# Shaping a Nanobody Against an Exonuclease Domain

The target is an exonuclease domain-containing protein from the Onchocercidae, and the sequence used may be one domain of it. The site takes in helices, strands and the loops between them.

Target sequence: MQTVDRDVFTINKQDFDYFLVLDFEATCEEGIKIMPHQEIIEFPVIQLSGKNLEEVGRFHRYVRPTERPILTSFCTDLTGIVQETVESQASLPEVLDAFDKWLLDLNLINTDHSMKSLFTFITSGDWDLGVLLPSEANYRNLELPEQAF

Starting nanobody (VHH): DVQLVESGGGLVQAGGSLRVSCAASGRIYMINAMGWFRQAPGKEREFVAAIQMNGGITYYADSVKGRFTISRDSAKNTVYLQMNSLKPEDTAVYYCAALLLLGPPNPEDEEAYGYWGQGTQVTVSS

The two are predicted to dock like this:
């Protein structure tokens, strides 16, 4: 039995100026669902207007894994990301610094990283879509930005 | 790179109320959910309540449901736990925790939380 109380219809997209749709790719190994050293290798973000859900900005970087820098063939087959794509890229701390700057340039955060605009993240593979999408039309619009990665 | 600071703990008589707060700083835009856990002397730390930043979905342990309310200030990076109808069994150190977008997504699972506050003591006298 559930030990928690969920209110699956409390999401109100009118409360946010922007949604940041983010769908990371990470290192993976065959037969291991949660790796102790899993690292992000792609950091794609689409900024959607909270008013009409149209794309108004985009940040995209590949990320060089540092702890286990060589991708498995399984990972490449699953993600479509080859070793050459990540080999020369910035590491995650550097990519996060670039992402901070992108958010600053868009006036979404202050220089101390506190929130300036009202925004929230949406991850396409990791949440209950029935909670985030009040209608079928909104769900289908969200899928279109993901194909741009 | 998230820091969490709890406040508002104290001593209260059974049946009373207390509100604890958790202020987040640092890369707060990476916070996916914030939760409260508690640890009574000699017991394992247990889940109390959580709130997702996306949509404000709330989660409660059965032992506190109907008595505790988690909320957040949407303009600030502060989460509150309003504790009503307090019982001696609620005596514990209450810890705030943050679940980041880059971590596991289960808000009830202690291991999903990457950042923790120092804790604030809540003592309920009979």
């Amino acid at each position: 039995m559930q030990t928690v109380d969920r209110d699956v219809f409390t999401i109100n997209k009118q409360d946010f100026d922007y949604f940041l749709v983010l769908d990371f790719e990470a290192t993976c190994e065959e037969g291991i669902k949660i790796m102790p050293h899993q690292e992000i290798i792609e950091f794609p973000v689409i900024q959607l207007s909270g008013k009409n859900l149209e794309e108004v900005g985009r940040f995209h970087r590949y990320v060089r894994p540092t702890e286990r820098p060589i991708l498995t063939s399984f990972c490449t087959d699953l993600t479509g990301i080859v070793q050459e794509t990540v080999e020369s890229q910035a590491s995650l701390p550097e990519v996060l610094d670039a992402f901070d700057k992108w958010l600053l340039d868009l006036n979404l955060i202050n220089t101390d990283h506190s929130m300036k605009s009202l925004f929230t993240f949406i991850t396409s593979g990791d949440w209950d879509l029935g909670v985030l999408l009040p209608s079928e039309a909104n769900y289908r619009n969200l899928e279109l930005p993901e194909q741009a990665f | 790179d998230v820091q969490l600071v709890e406040s508002g703990g104290g001593l209260v008589q059974a049946g009373g109320s207390l509100r604890v707060s958790c202020a987040a700083s640092g890369r707060i835009y990476m916070i996916n959910a914030m939760g409260w856990f508690r640890q009574a002397p000699g017991k394992e730390r247990e889940f109390v309540a959580a709130i997702q930043m996306n949509g404000g979905i709330t989660y409660y342990a059965d032992s506190v449901k109907g008595r505790f309310t988690i909320s957040r200030d949407s303009a600030k990076n502060t989460v509150y736990l309003q504790m009503n109808s307090l019982k001696p069994e609620d005596t514990a150190v209450y810890y705030c925790a943050a679940l980041l977008l880059l971590g596991p997504p289960n808000p009830e699972d202690e291991e999903a939380y990457g950042y923790w506050g120092q804790g604030t003591q809540v003592t309920v006298s009979s």

Every structure and binding outcome described here is computed rather than measured. Residues are numbered sequentially along each chain, and all mutations are in the binder. Each trial modifies the best design so far, called the incumbent, and is compared with it.

## The three binding loops

Trial 1 is R27K+L101Y. In CDR1, R27 forms salt bridges with target D97 and D100 and lies against L96 and H113. In CDR3, L101 rests on target F121. With both mutations in place, the target is predicted to be engaged about as well as by the incumbent, which stays. In a shifted pose, K27 keeps target D100 and H113 but loses D97 and L96, while Y101 adds a hydrogen bond to target T120. Loss and gain may cancel.

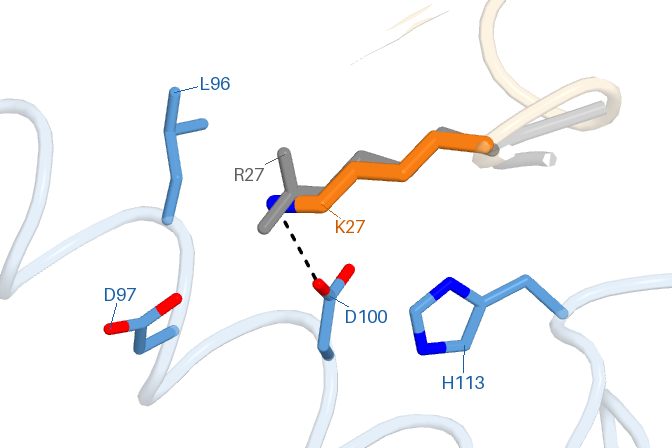
R27K beside target L96, D97, D100 and H113, with the old side chain gray, the new one orange and target residues blue. Each close-up shows one of several predicted models, with close polar atoms joined by dashes; the text goes by what most predictions agree on, which may be fewer bonds.

Trial 2 is N54A+E108Y. N54 in CDR2 grazes target I11 and T120 through I122, and E108 in CDR3 just reaches target V4. According to the prediction, this variant binds much as the incumbent does, and it is not kept. A54 makes only glancing contact and Y108 nothing steady, suggesting that neither position contributes much here.

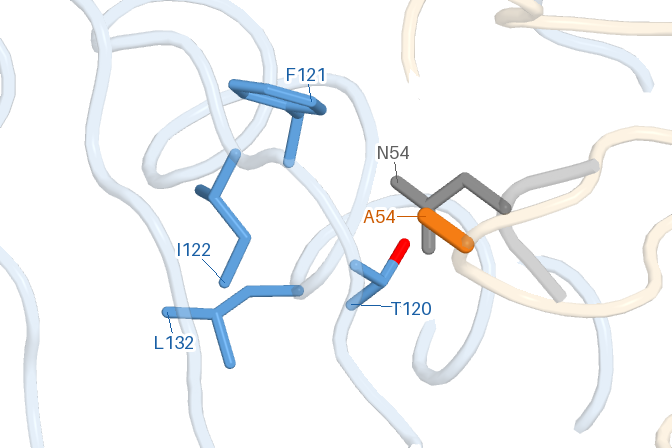
N54A near target T120, F121, I122 and L132.

Trial 3, R27Y+I57R, replaces the arginine paired with target D97 and D100 and a CDR2 isoleucine that leans on target R6. If these mutations are introduced, binding is expected to weaken, so the incumbent stands. No reliable pose emerges. Lost salt bridges are a plausible cause, but this trial cannot separate the mutations.

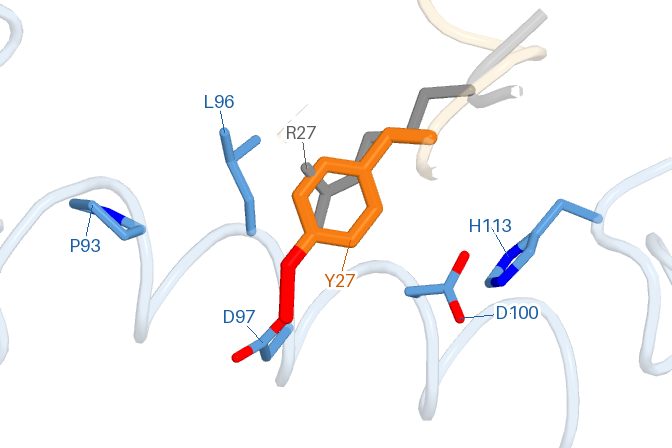
R27Y with target P93, L96, D97, D100 and H113.

Trial 4, I57R+L102W, alters the same neighbor of target R6, along with a CDR3 leucine touching target F24 and I40. Evaluated computationally, the pair helps binding and enters the incumbent. R57 forms a salt bridge with target D5, while W102 keeps the leucine's partners and reaches target F43 and L96. The larger ring probably fills this hydrophobic pocket more fully, though either mutation could supply the gain.

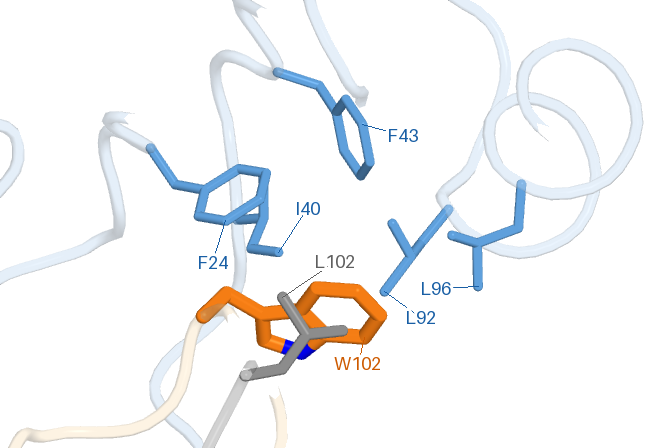
L102W among target F24, I40, F43, L92 and L96.

## CDR3 and the target's strands

Trial 5 is L101K+N106D. L101 now lies against target F121 and T123, and N106 against target I34. With these mutations, the modelled binder grips the target far worse and is discarded. It cannot be placed with confidence. Both mutations put charge beside nonpolar side chains, where shedding water would likely be costly.

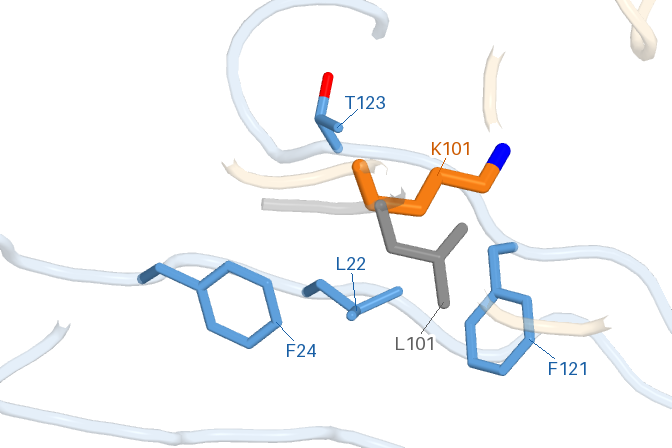
L101K with target L22, F24, F121 and T123.

Trial 6, L101M+W102N, changes that leucine and the tryptophan lodged among target F24, I40, F43 and L96. In this event, predicted affinity falls sharply, and the incumbent stays. No dependable pose is found. A small, polar asparagine seems a poor filler for the pocket, although the methionine may also contribute.

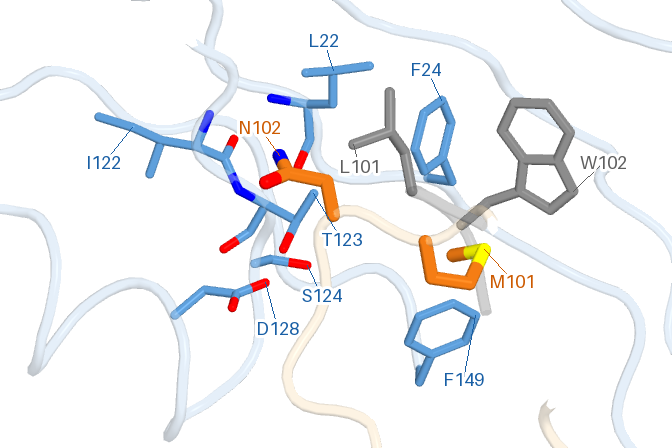
L101M+W102N laid onto the earlier design's pose, with target L22, F24, I122, T123, S124, D128 and F149.

Trial 7 is I28T+M30A+G103Q+P104F. In CDR1, I28 touches target S114 and M30 touches target L96. In CDR3, G103 has no steady partner and P104 meets target I34. With these mutations in place, the target is engaged better in the prediction, and all are carried forward.

The pose shifts, and F104 settles against target F24, A26 and Q38. The backbones of T28 and Y29 hydrogen-bond to that of target H113, while A30 has no steady contact and Q103 only brushes target F24. Aromatic packing and backbone pairing could each help, but neither is isolated.

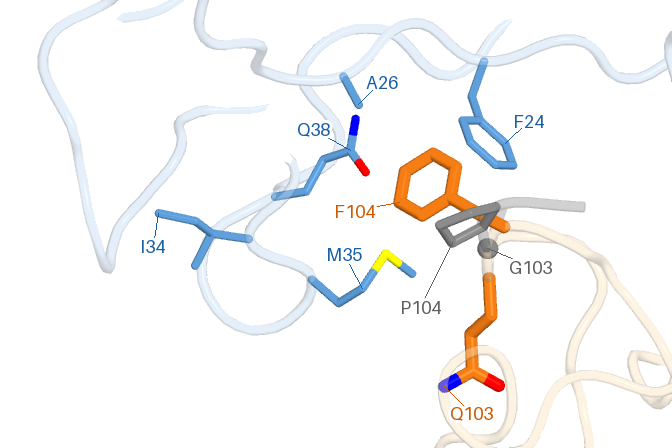
G103Q+P104F beside target F24, A26, I34, M35 and Q38.

Trial 8 is L101V+W102F. L101 rests on target F121, and the pocket around W102 now includes target F99. The prediction has this variant binding about as well as the incumbent, which is retained. V101 adds target L22, whereas F102 keeps target F43, L96 and F99 but loses F24 and I40. Opposing effects may be hiding each other.

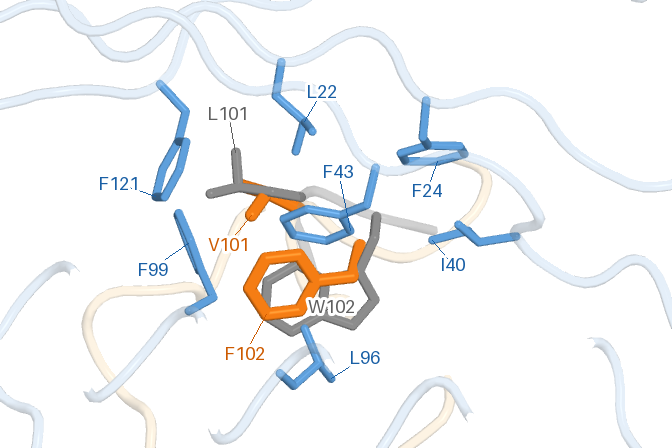
L101V+W102F among target L22, F24, I40, F43, L96, F99 and F121.

Trial 9 is L101V alone, at the contact with target F121. If only this mutation is introduced, computed binding improves, giving a new incumbent. V101 again touches both target L22 and F121, so its compact, branched shape appears to suit these strands. The comparison also implies that W102F cancels this benefit in trial 8.

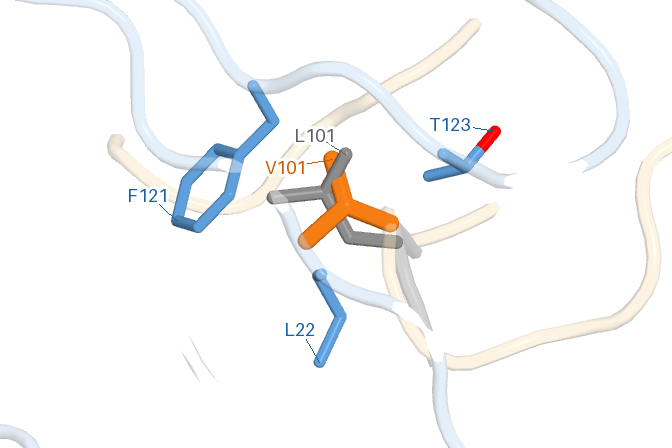
L101V with target L22, F121 and T123.

Trial 10 is E108Y, at a glutamate that now grazes target Q2. In the computed evaluation, it neither helps nor hurts binding and is not kept. Y108 finds no steady partner, consistent with a position outside the main interface.

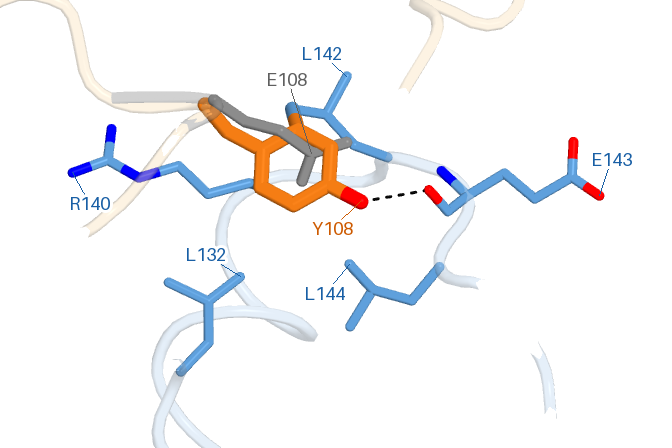
E108Y, with the old binder laid onto the new pose, near target L132, R140, L142, E143 and L144.

Trial 11 is Y59F+V101T+F104I+E108S. V101 touches target L22 and F121, and F104 touches target F24, A26 and Q38, while Y59 in CDR2 and E108 make little or no contact. With this set, the binder is predicted to grip worse, and the incumbent stays. T101 loses target L22, I104 loses target A26, and F59 and S108 have no steady partners. Added polarity at 101 or the missing ring at 104 may loosen the packing.

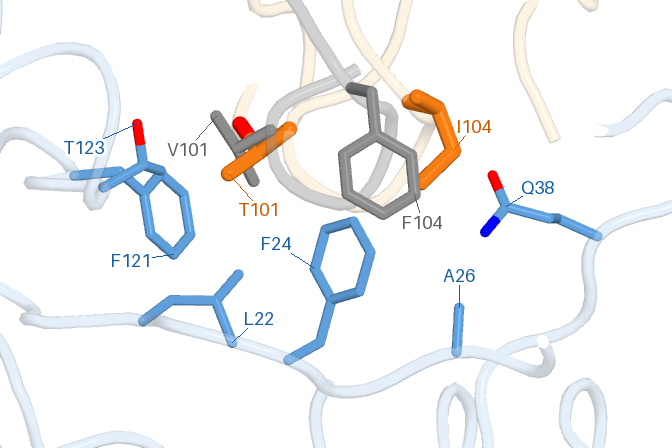
V101T+F104I with target L22, F24, A26, Q38, F121 and T123.

## CDR1 and the acidic helix

Trial 12 is R27W+F104R. R27 bridges to target D97 and D100 and leans on L96, while F104 covers target F24, A26 and Q38. With this exchange, affinity is expected to decrease, so it is rejected. W27 lies along the helix without salt bridges, and R104 trades its packing for a hydrogen bond to target Q38. Binder Y29 also loses target F99 and its backbone bond to H113. Either mutation could be responsible.

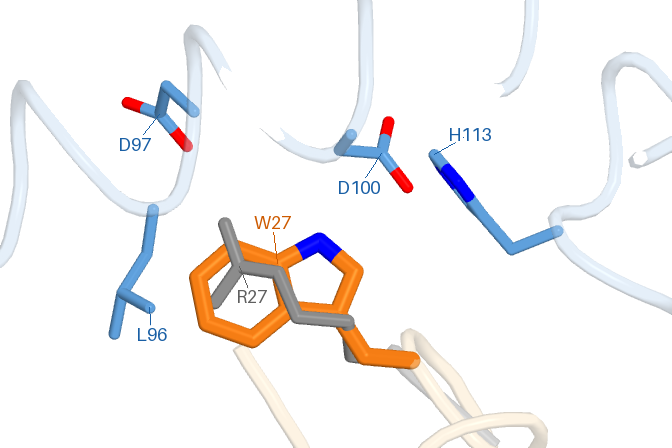
R27W beside target L96, D97, D100 and H113.

Trial 13, R27Y, changes only the arginine at target L96, D97 and D100. With tyrosine in place, modelled engagement is far worse than with the incumbent, which remains. Y27 merely skims target D97, and binder Y29 slips off target F99. A neutral ring apparently cannot replace a positive charge facing these aspartates.

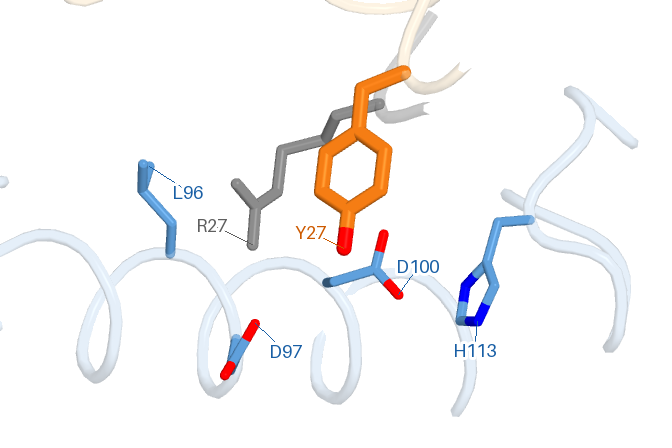
R27Y beside target L96, D97, D100 and H113.

Trial 14, R27N, puts a short amide in place of the same salt-bridging arginine. According to the prediction, this variant binds far worse than the incumbent, and it is dropped. N27 hydrogen-bonds to target D100 and touches H113, but binder Y29 loses target F99 and H113. Since the lysine variant in trial 1 holds level, positive charge probably matters here, perhaps partly by positioning the loop.

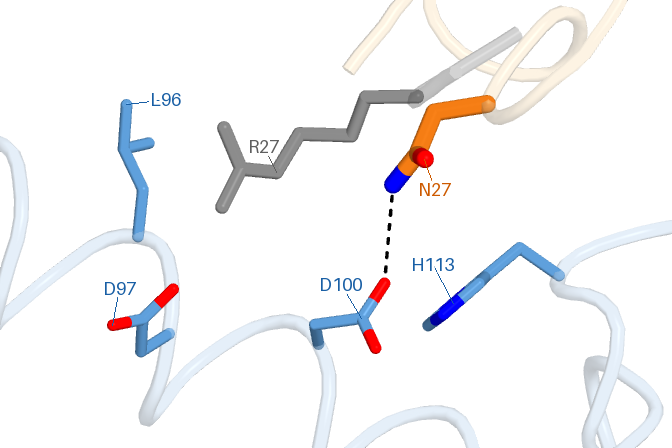
R27N beside target L96, D97, D100 and H113.

Trial 15 is Y29R+W102T. Y29 nestles among target F99, L103, I109 and F121, with hydrogen bonds to target D100 and the H113 backbone. W102 occupies its hydrophobic pocket. If both are replaced, binding is predicted to weaken greatly, and the incumbent stays. No trustworthy pose results. Removing both rings probably strips away much nonpolar packing, although their separate costs are unknown.

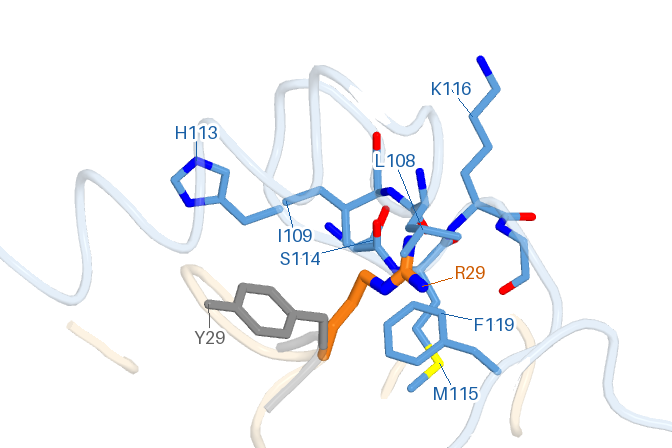
Y29R laid onto the earlier design's pose, near target L108, I109, H113 through S117, and F119.

## CDR2 and its neighboring surface

Trial 16 is G55V+Q103N. G55 in CDR2 just reaches target N12, and Q103 brushes target F24. Evaluated computationally, the pair leaves binding about the same and is not adopted. V55 meets target I11 and V131, binder R57 also reaches V131, and N103 still brushes F24. The contacts do not explain why the added packing brings no gain.

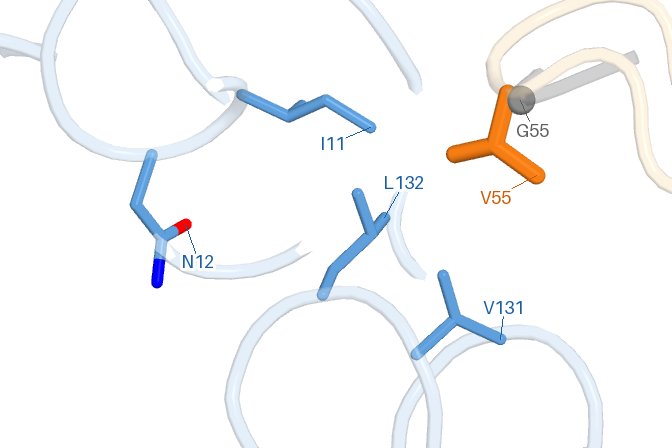
G55V with target I11, N12, V131 and L132.

Trial 17, G55I+E108Y, changes residues that lightly touch target N12 and Q2, respectively. With these mutations, the binder is predicted to grip the target better and becomes the incumbent. I55 lies against target V131 and L132. Binder A33 and Q52 gain contact with target W127, and Q52 hydrogen-bonds to target D128. Because Y108 has no steady partner and is neutral alone in trial 10, G55I is the likely cause. Isoleucine may succeed by reaching target L132, which the shorter valine misses.

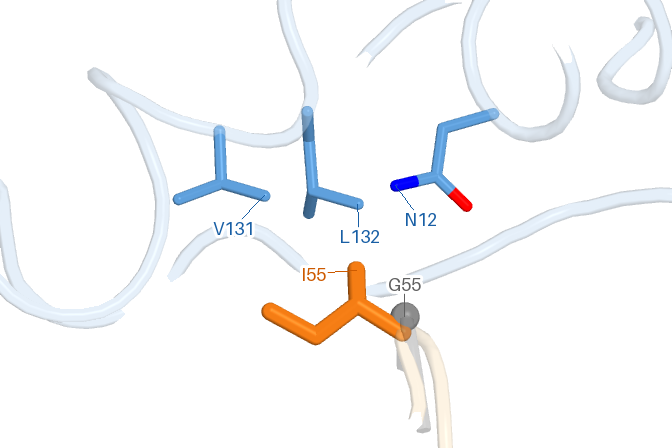
G55I with target N12, V131 and L132.

## The whole interface

The best design overall comes from trial 17 and carries I28T+M30A+G55I+I57R+L101V+L102W+G103Q+P104F+E108Y. Its predicted binding is far better than that of the starting nanobody, and its interface is modelled with moderate confidence.

Final sequence: DVQLVESGGGLVQAGGSLRVSCAASGRTYAINAMGWFRQAPGKEREFVAAIQMNIGRTYYADSVKGRFTISRDSAKNTVYLQMNSLKPEDTAVYYCAALLVWQFPNPYDEEAYGYWGQGTQVTVSS

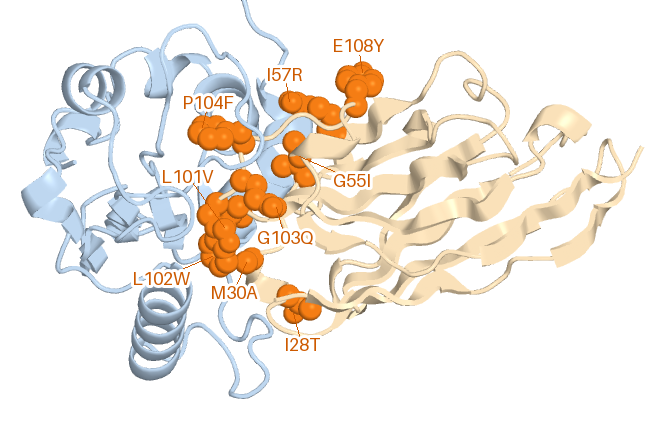
The final complex, with the target pale blue, the binder pale orange and side chains that differ from the start as orange spheres.

In CDR1, the predictions favor arginine at binder position 27, facing target D97 and D100, and retaining Y29, which combines ring packing with hydrogen bonds. In CDR3, they favor valine at 101 against target L22 and F121, tryptophan at 102 in the pocket lined by target F24, I40, F43, L96 and F99, and probably phenylalanine at 104. In CDR2, they favor isoleucine at 55 against target V131 and L132, in a pose where all three loops touch target W127. Binder position 108 appears to matter little.

The predictions argue against neutral replacements at 27 and, on the evidence of combined mutations, against charged or small polar side chains at 29, 101, 102 and 104. What they favor overall is closely fitted hydrophobic packing, with a positive charge beside the acidic helix.